Designing a minibinder against 5-hydroxyisourate hydrolase

The target is 5-hydroxyisourate hydrolase, an enzyme of uric acid breakdown. The site is a patch of strands and adjoining loops, approached by an 81-residue helical minibinder.

Target sequence: MTELSTDLSLDPSPNLTESPATGKLTTHILDTGRGCPAANVQIELWALAPDGQRILLKTVCTNQDGRTDQPLLAGAELKRGSYELLFDMGPYFQQNFANLAQPLFLDLIPIRFGIVDSTVHYHVPLLASPWSYTTYRGS

Starting binder sequence: SEIEELERVLREGTSEEIIRLAIAVGEKYKDSPSPDLREVARHFGRATRAQYEAGNIFAARHSAEVLLTFTAGHLRRKANQ

Computed backbone of the complex, before any changes:
């Protein structure tokens, strides 16, 4: 039983809420030092509560294309809020680059970002080498 | 060779040389059959040009270095296969 149900037939709003699978969160890891995708990298997705606590939502690994096999969030999972991606690049760098210093200059790479509109696609790639990384909102 | 030019300009180039080369590389590879190179060339080629035209030389150089570094590595991997 829908409490305080809004009769959607009376709402003149845009028809966006009737579309299936409206928004998603995806990522992609590219190794800028080697010019290739970064496969088999563990990624954690965390939600950030307003009080600063972190809630783990998903742990996945990149496939051979440096992507995840499913969106990190899709549909009802995608909510307005603050998030953090943790890219566990250290093991990848150790396996794929020679003569790296210890401790690694870049190891676990965090990217914090906000989602406002849960009906759109957020693509948050990581381009990384052992000495530099960049992100941007892609498509 | 293209790889040697990319690596030399990254090592020794002025901001102007790096930015100009990145704009050219972005155009050359925007329709590359490699999806990864295509994506990087389109995003960072456009970013470099827009930032340069806006007078933001620091940002333009950064975007250019990302594009050139990825491209050099990508081409070197293909040449070794």
């Amino acid at each position: 039983m829908t409490e305080l149900s809004t009769d959607l037939s009376l709402d003149p709003s845009p028809n966006l809420t009737e579309s299936p699978a409206t928004g998603k969160l995806t990522t992609h890891i590219l190794d800028t030092g080697r010019g290739c995708p970064a496969a088999n990298v563990q990624i954690e997705l965390w939600a950030l509560a307003p009080d600063g606590q972190r809630i783990l939502l998903k742990t996945v690994c990149t496939n051979q294309d440096g992507r995840t096999d499913q969106p990190l969030l899709a549909g009802a999972e995608l909510k307005r809020g603050s998030y953090e991606l943790l890219f566990d690049m250290g093991p990848y760098f150790q396996q794929n680059f020679a003569n790296l210093a210890q401790p690694l200059f870049l190891d676990l790479i965090p990217i914090r970002f906000g989602i406002v509109d849960s009906t759109v696609h957020y693509h948050v790639p990581l381009l990384a080498s052992p000495w530099s990384y960049t992100t941007y909102r892609g498509s | 060779s293209e790889i040697e030019e990319l690596e030399r300009v990254l090592r020794e180039g002025t901001s102007e040389e790096i930015i100009r080369l990145a704009i050219a590389v972005g155009e050359k590879y925007k329709d590359s059959p490699s999806p990864d190179l295509r994506e990087v060339a389109r995003h960072f080629g456009r970013a470099t040009r827009a930032q340069y035209e806006a007078g933001n030389i620091f940002a333009a150089r950064h975007s250019a270095e990302v594009l050139l570094t990825f491209t050099a590595g990508h081409l070197r991997r293909k040449a070794n296969q």

The target's strands offer hydrophobic Leu30 and Leu127 alongside polar His28, His123 and Thr134, while its loops supply Arg34, Arg67 and Tyr136. The binder meets this surface with Asp36, Glu39, His43 and Phe44 on helix 3, and His62, Phe70, His74 and Arg77 on helix 4.

Each candidate is made from, and compared with, the best design so far, called the working design. All structures and effects come from computed predictions, not measurements.

1. Arg77 to Tyr, on helix 4, gives a predicted better binder. The arginine lies against target Arg34 and Cys36, bringing two positive charges close together, whereas the tyrosine rests on target Gly35 and Cys36. A neutral ring plausibly removes the repulsion while preserving packing. Tyr77 is carried forward.

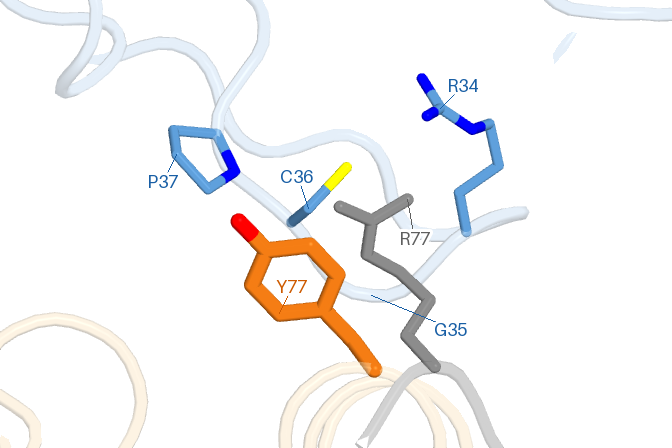
Arg77 to Tyr, with the old side chain in gray, the new in orange, and target Arg34, Gly35, Cys36 and Pro37 in blue. Dashes in these pictures mark polar contacts in a single prediction; the discussion ignores those that don't recur across predictions.

2. With Asp36 to Ala on helix 3 and Thr69 to Lys on helix 4, predicted affinity declines from the working design. Alanine still meets target Leu30 but cannot make the aspartate's hydrogen bond to target His28. Lysine gives up the threonine's faint contact with target Thr32. The lost bond is a reasonable suspect, although the two substitutions cannot be separated.

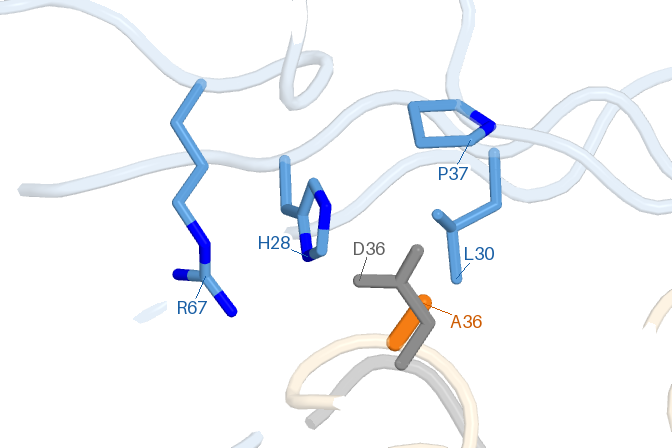
Asp36 to Ala beside target His28, Leu30, Pro37 and Arg67.

3. Asp36 to Leu alone is predicted to be strongly detrimental to binding. Leucine sits against target His28 and Leu30, but the hydrogen bond to His28 is again missing. Together with the alanine candidate, this suggests that hydrophobic contact cannot replace the carboxylate here.

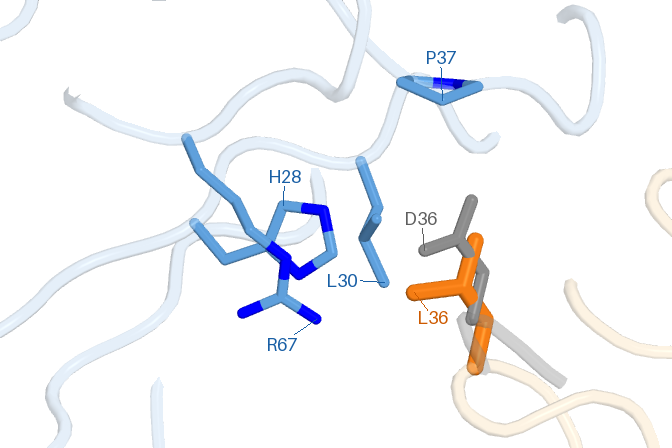
Asp36 to Leu beside target His28, Leu30, Pro37 and Arg67.

4. Introduced into helix 4, His74 to Tyr produces a large loss in modelled binding. The histidine lies against target Gly35 and hydrogen-bonds to its backbone, while the tyrosine only grazes it. Glycine leaves its backbone accessible, and the longer tyrosine probably places its polar group poorly for that bond.

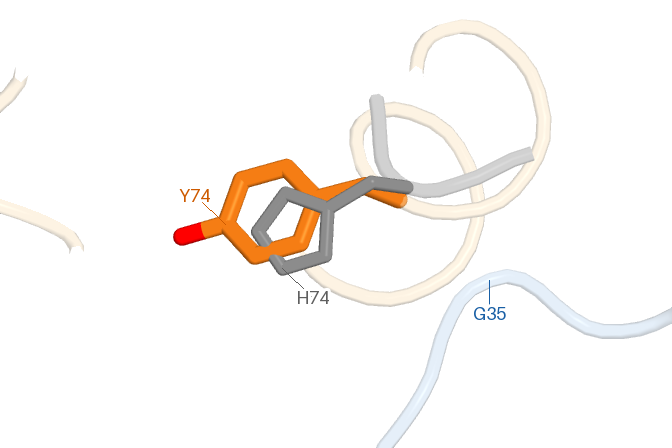
His74 to Tyr next to target Gly35.

5. Val66 to His with Phe70 to Ser, both on helix 4, gives a predicted much worse binder. In the working design, the valine brushes target Leu127 and Thr134, and the phenylalanine covers target Leu30, Thr32 and Gly35. The candidate cannot be placed reliably, so its contacts are unknown. Making both side chains polar may strip away useful hydrophobic surface.

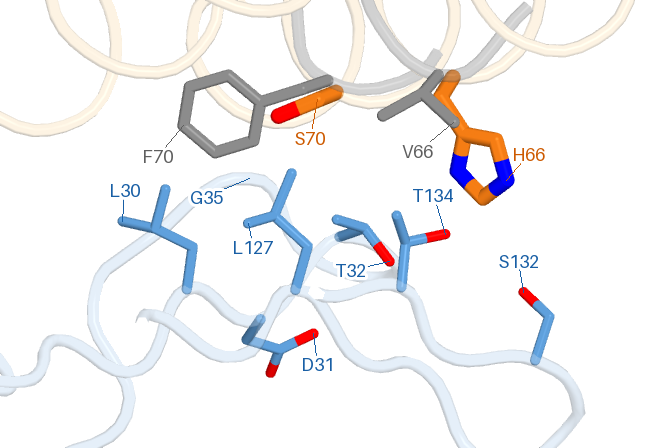
Phe70 to Ser and Val66 to His near target Leu30, Thr32, Gly35, Leu127 and Thr134.

6. With Asn56 to Arg in a loop, plus Ala59 to Pro and Tyr77 to Arg on helix 4, predicted affinity falls steeply. No dependable binding arrangement emerges. Binder Asn56 and Ala59 have no stable target contacts to lose, but proline could disturb the helix. The reversal at position 77 also removes the ring lying on target Gly35 and Cys36.

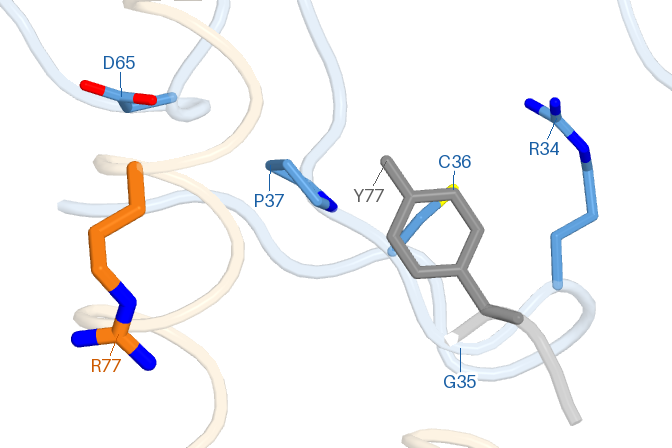
Tyr77 to Arg, with the candidate overlaid on the earlier pose, near target Arg34, Gly35 and Cys36.

7. Glu39 to Trp, on helix 3, is expected to be detrimental to binding. The glutamate hydrogen-bonds to target His28 and His123 and forms a salt bridge with target Arg67. Tryptophan instead lies against target His123, Pro125 and Leu127. Elsewhere, binder Ala47 gains contact with target Tyr136 and binder His62 bonds to target Thr134, but binder Asp36 loses its bond to target His28. The new contacts apparently fail to repay the lost polar network.

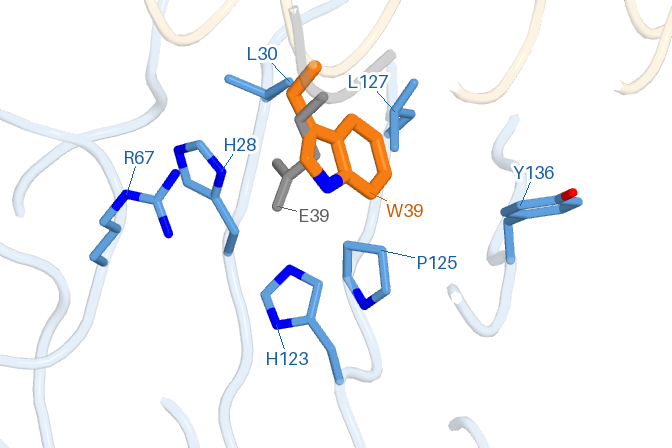
Glu39 to Trp among target His28, Arg67, His123, Pro125 and Leu127.

8. Introduced together, Leu6 to Met on helix 1 and His62 to Arg on helix 4 produce a predicted gain in binding. Neither new side chain steadily touches the target, and the histidine's light contact with target Thr134 disappears. Binder Tyr77 now also reaches target Pro37, but the contacts do not clearly explain the gain. Both substitutions join the working design.

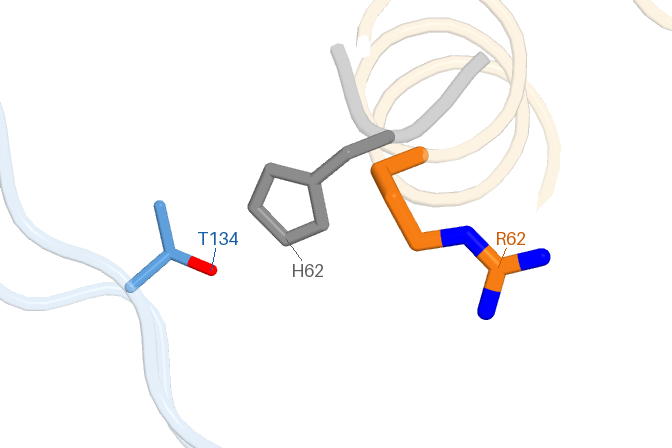
His62 to Arg near target Thr134.

9. Combining Glu39 to Asp, His74 to Phe and Tyr77 to Asn gives a predicted much worse binder. Aspartate keeps the charge but seems too short, losing the salt bridge to target Arg67 and the hydrogen bonds to target His123 and Tyr136. The phenylalanine ring cannot bond to the backbone of target Gly35. Asparagine does bond to the backbone of target Arg34 and Gly35, but gives up the tyrosine's packing.

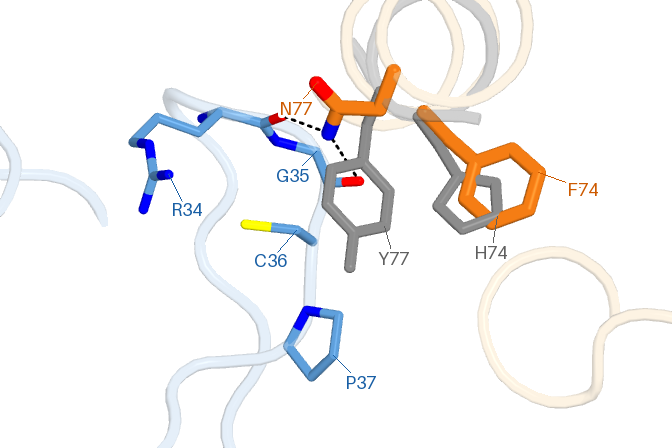
Tyr77 to Asn and His74 to Phe along target Arg34, Gly35, Cys36 and Pro37.

10. With Glu39 to Ser on helix 3, plus Val66 to Lys and Gly73 to Asp on helix 4, predicted affinity drops sharply. The binder's placement becomes uncertain. Serine cannot supply the salt bridge to target Arg67. The other substitutions put charges where valine skims target Leu127 and Thr134 and glycine skims target Arg34 and Gly35. Any of the three could contribute.

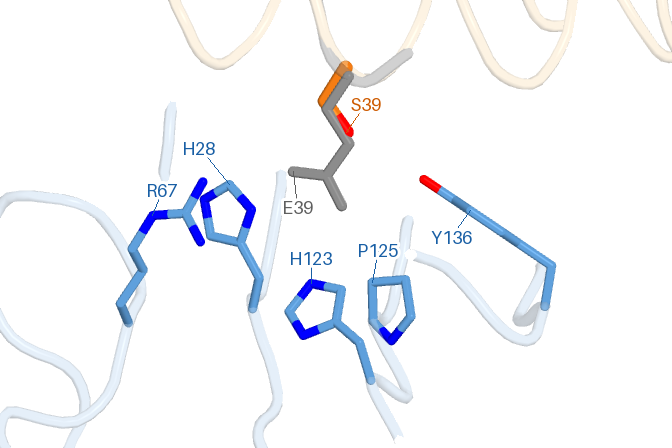
Glu39 to Ser among target His28, Arg67, His123 and Tyr136.

11. Val40 to Phe on helix 3, with Gly73 to Ser and His74 to Thr on helix 4, is predicted to be highly detrimental to binding. There is no trustworthy pose to inspect. Phenylalanine may crowd target Leu30 and Leu127, which the valine only just reaches, and threonine may be too short to reproduce the histidine's bond to target Gly35.

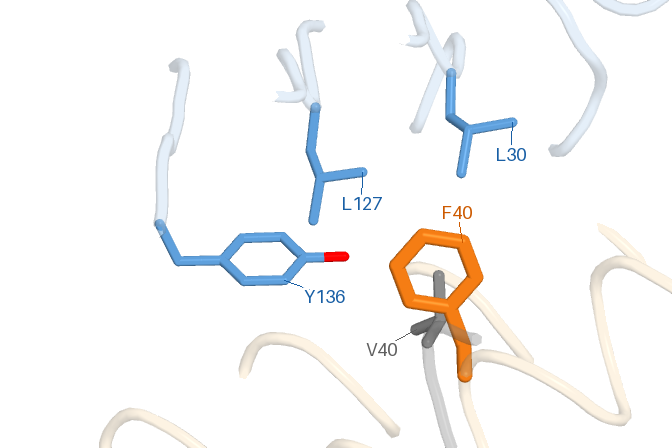
Val40 to Phe near target Leu30, Leu127 and Tyr136.

12. Introduced into the working design, Glu39 to Phe and Phe70 to Trp produce a large loss in computed binding. Tryptophan keeps the old ring's contacts and adds target Cys36, while position 39 trades its polar bonds for packing against target Tyr136. Binder Asp36 also loses its links to target His28 and Arg67, and binder Tyr77 leaves target Pro37. The broken polar network seems the likelier cause, though the tryptophan is not tested alone.

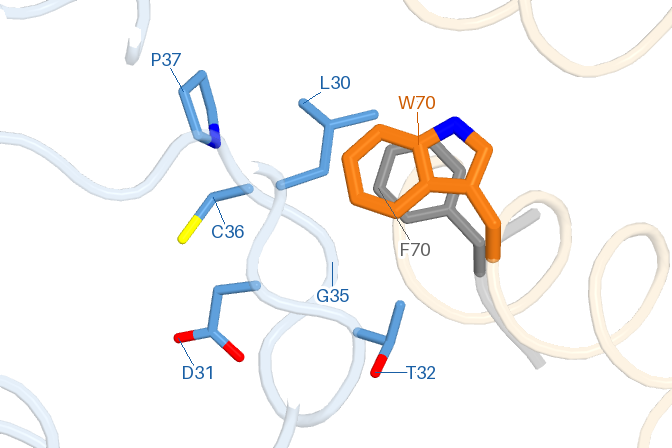
Phe70 to Trp beside target Leu30, Thr32, Gly35 and Cys36.

13. Phe44 to Trp, on helix 3, is a predicted neutral change. Both rings rest on target Thr134 and Tyr136, but only phenylalanine also meets target Leu127. The position appears to tolerate a larger aromatic without benefiting from it, and Phe44 stays.

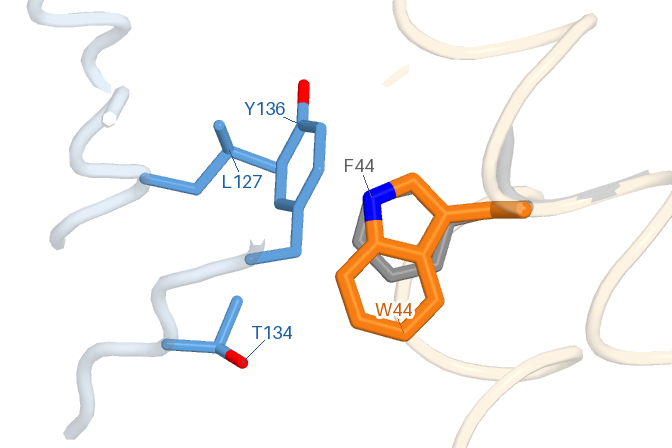
Phe44 to Trp beside target Leu127, Thr134 and Tyr136.

14. With Asp36 to Leu, Phe70 to Asn and Gly73 to His, predicted affinity falls far below that of the working design. The binder adopts a different pose. Its position 36 leaves target His28, Leu30 and Arg67 for Thr32 and Gly35, which the phenylalanine previously covered. The asparagine hydrogen-bonds to target Thr134, and the histidine touches target Thr32 and bonds to Ser129. These new bonds apparently do not compensate for the original anchors.

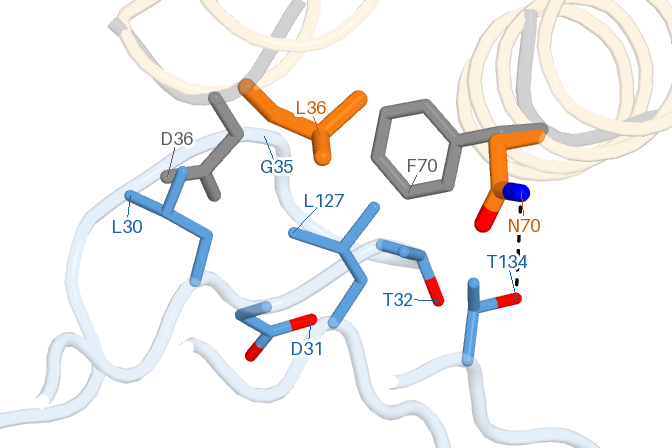
Asp36 to Leu and Phe70 to Asn, with the old binder overlaid on the new pose, near target Leu30, Thr32, Gly35 and Thr134.

15. Glu39 to Tyr with Gly73 to Asp is expected to be severely detrimental to binding. The prediction settles on no reliable complex. As in candidate 10, the acid that pairs with target Arg67 is removed and another is added close to target Arg34 and Gly35, so their effects remain entangled.

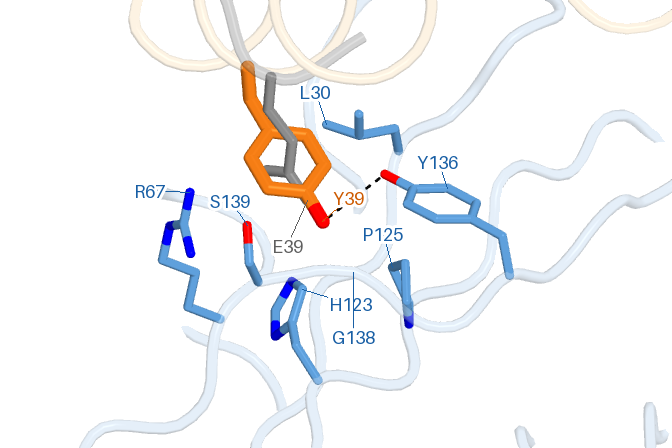
Glu39 to Tyr among target Leu30, Arg67, His123 and Tyr136.

16. Introduced together, the loop substitutions Pro33 to Asp and Asn56 to Gln and the helix 4 substitution Gly73 to Ala produce a large predicted gain in binding. Neither loop position has lasting target contact before or after. Alanine extends the glycine's light contact with target Arg34 and Gly35 to Thr32 and Gly33, while binder Tyr77 loses target Pro37. The added methyl may stabilize the helix and fill a small gap, but its contribution is not isolated. All three are carried forward.

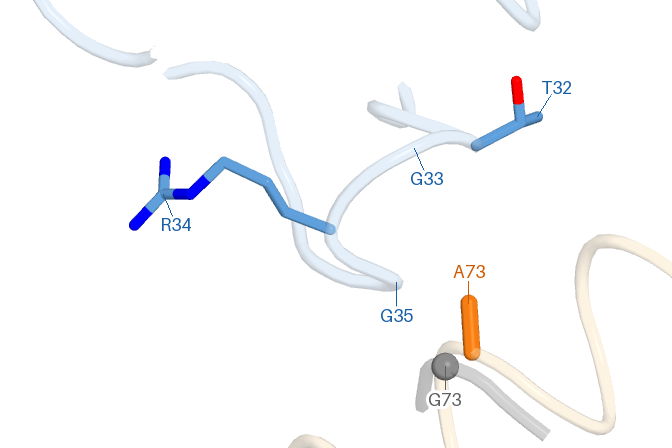
Gly73 to Ala beside target Thr32, Gly33, Arg34 and Gly35.

17. Glu39 to Val and His43 to Gln on helix 3, with Phe70 to Lys on helix 4, give a predicted much worse binder. Its position on the target is unresolved. The candidate removes the glutamate's polar network, the histidine ring against target Tyr136 and the aromatic cover over target Leu30, and any of these losses may matter.

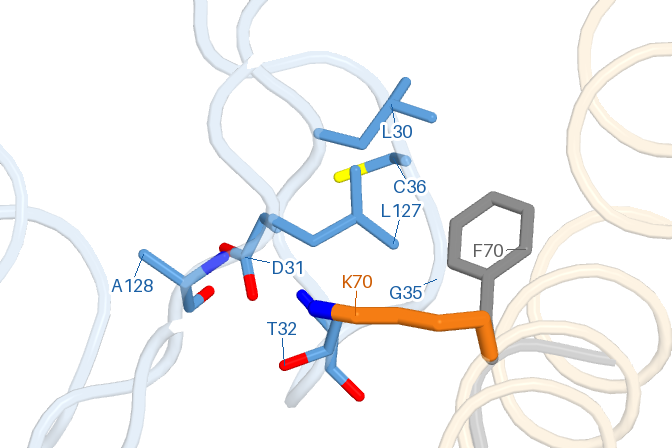
Phe70 to Lys, with the candidate overlaid on the earlier pose, near target Leu30, Thr32 and Gly35.

The best design overall is candidate 16, which has a confidently modelled interface and is predicted to bind far better than the start. It carries Leu6 to Met, Pro33 to Asp, Asn56 to Gln, His62 to Arg, Gly73 to Ala and Arg77 to Tyr.

Final binder sequence: SEIEEMERVLREGTSEEIIRLAIAVGEKYKDSDSPDLREVARHFGRATRAQYEAGQIFAARRSAEVLLTFTAAHLRYKANQ

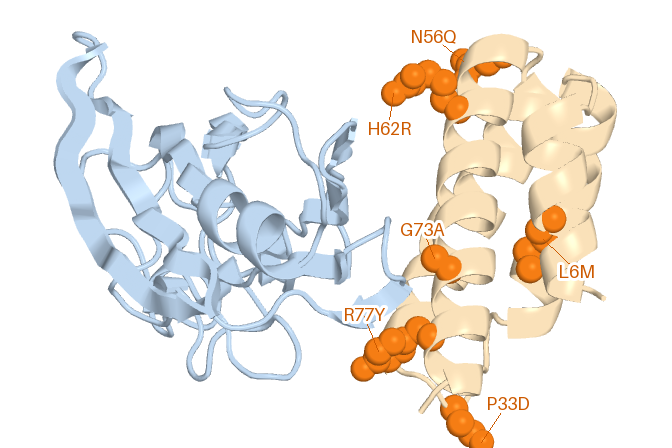
The final complex, with the target in pale blue, the binder in pale orange and side chains that differ from the start as orange spheres.

On binder helix 3, the predictions favor two acids: Asp36 bonding to target His28, and Glu39 reaching target His28, His123 and Arg67. Every candidate that replaces either fares worse. Beside them, binder His43 rests on target Tyr136, and an aromatic at position 44, either Phe or Trp, covers target Thr134 and Tyr136.

On helix 4, they favor Phe70 over target Leu30, Thr32 and Gly35, His74 bonding to the backbone of target Gly35, and neutral Tyr77 against target Gly35 and Cys36. Hydrophobic Val66 and small Ala73 complete this face of the binder, although the evidence for them and for Phe70 comes only from combined substitutions. The predictions argue against trading polar anchors for hydrophobic bulk, placing a positive charge beside target Arg34 and, less certainly, making binder positions 66 and 70 polar or putting proline into helix 4.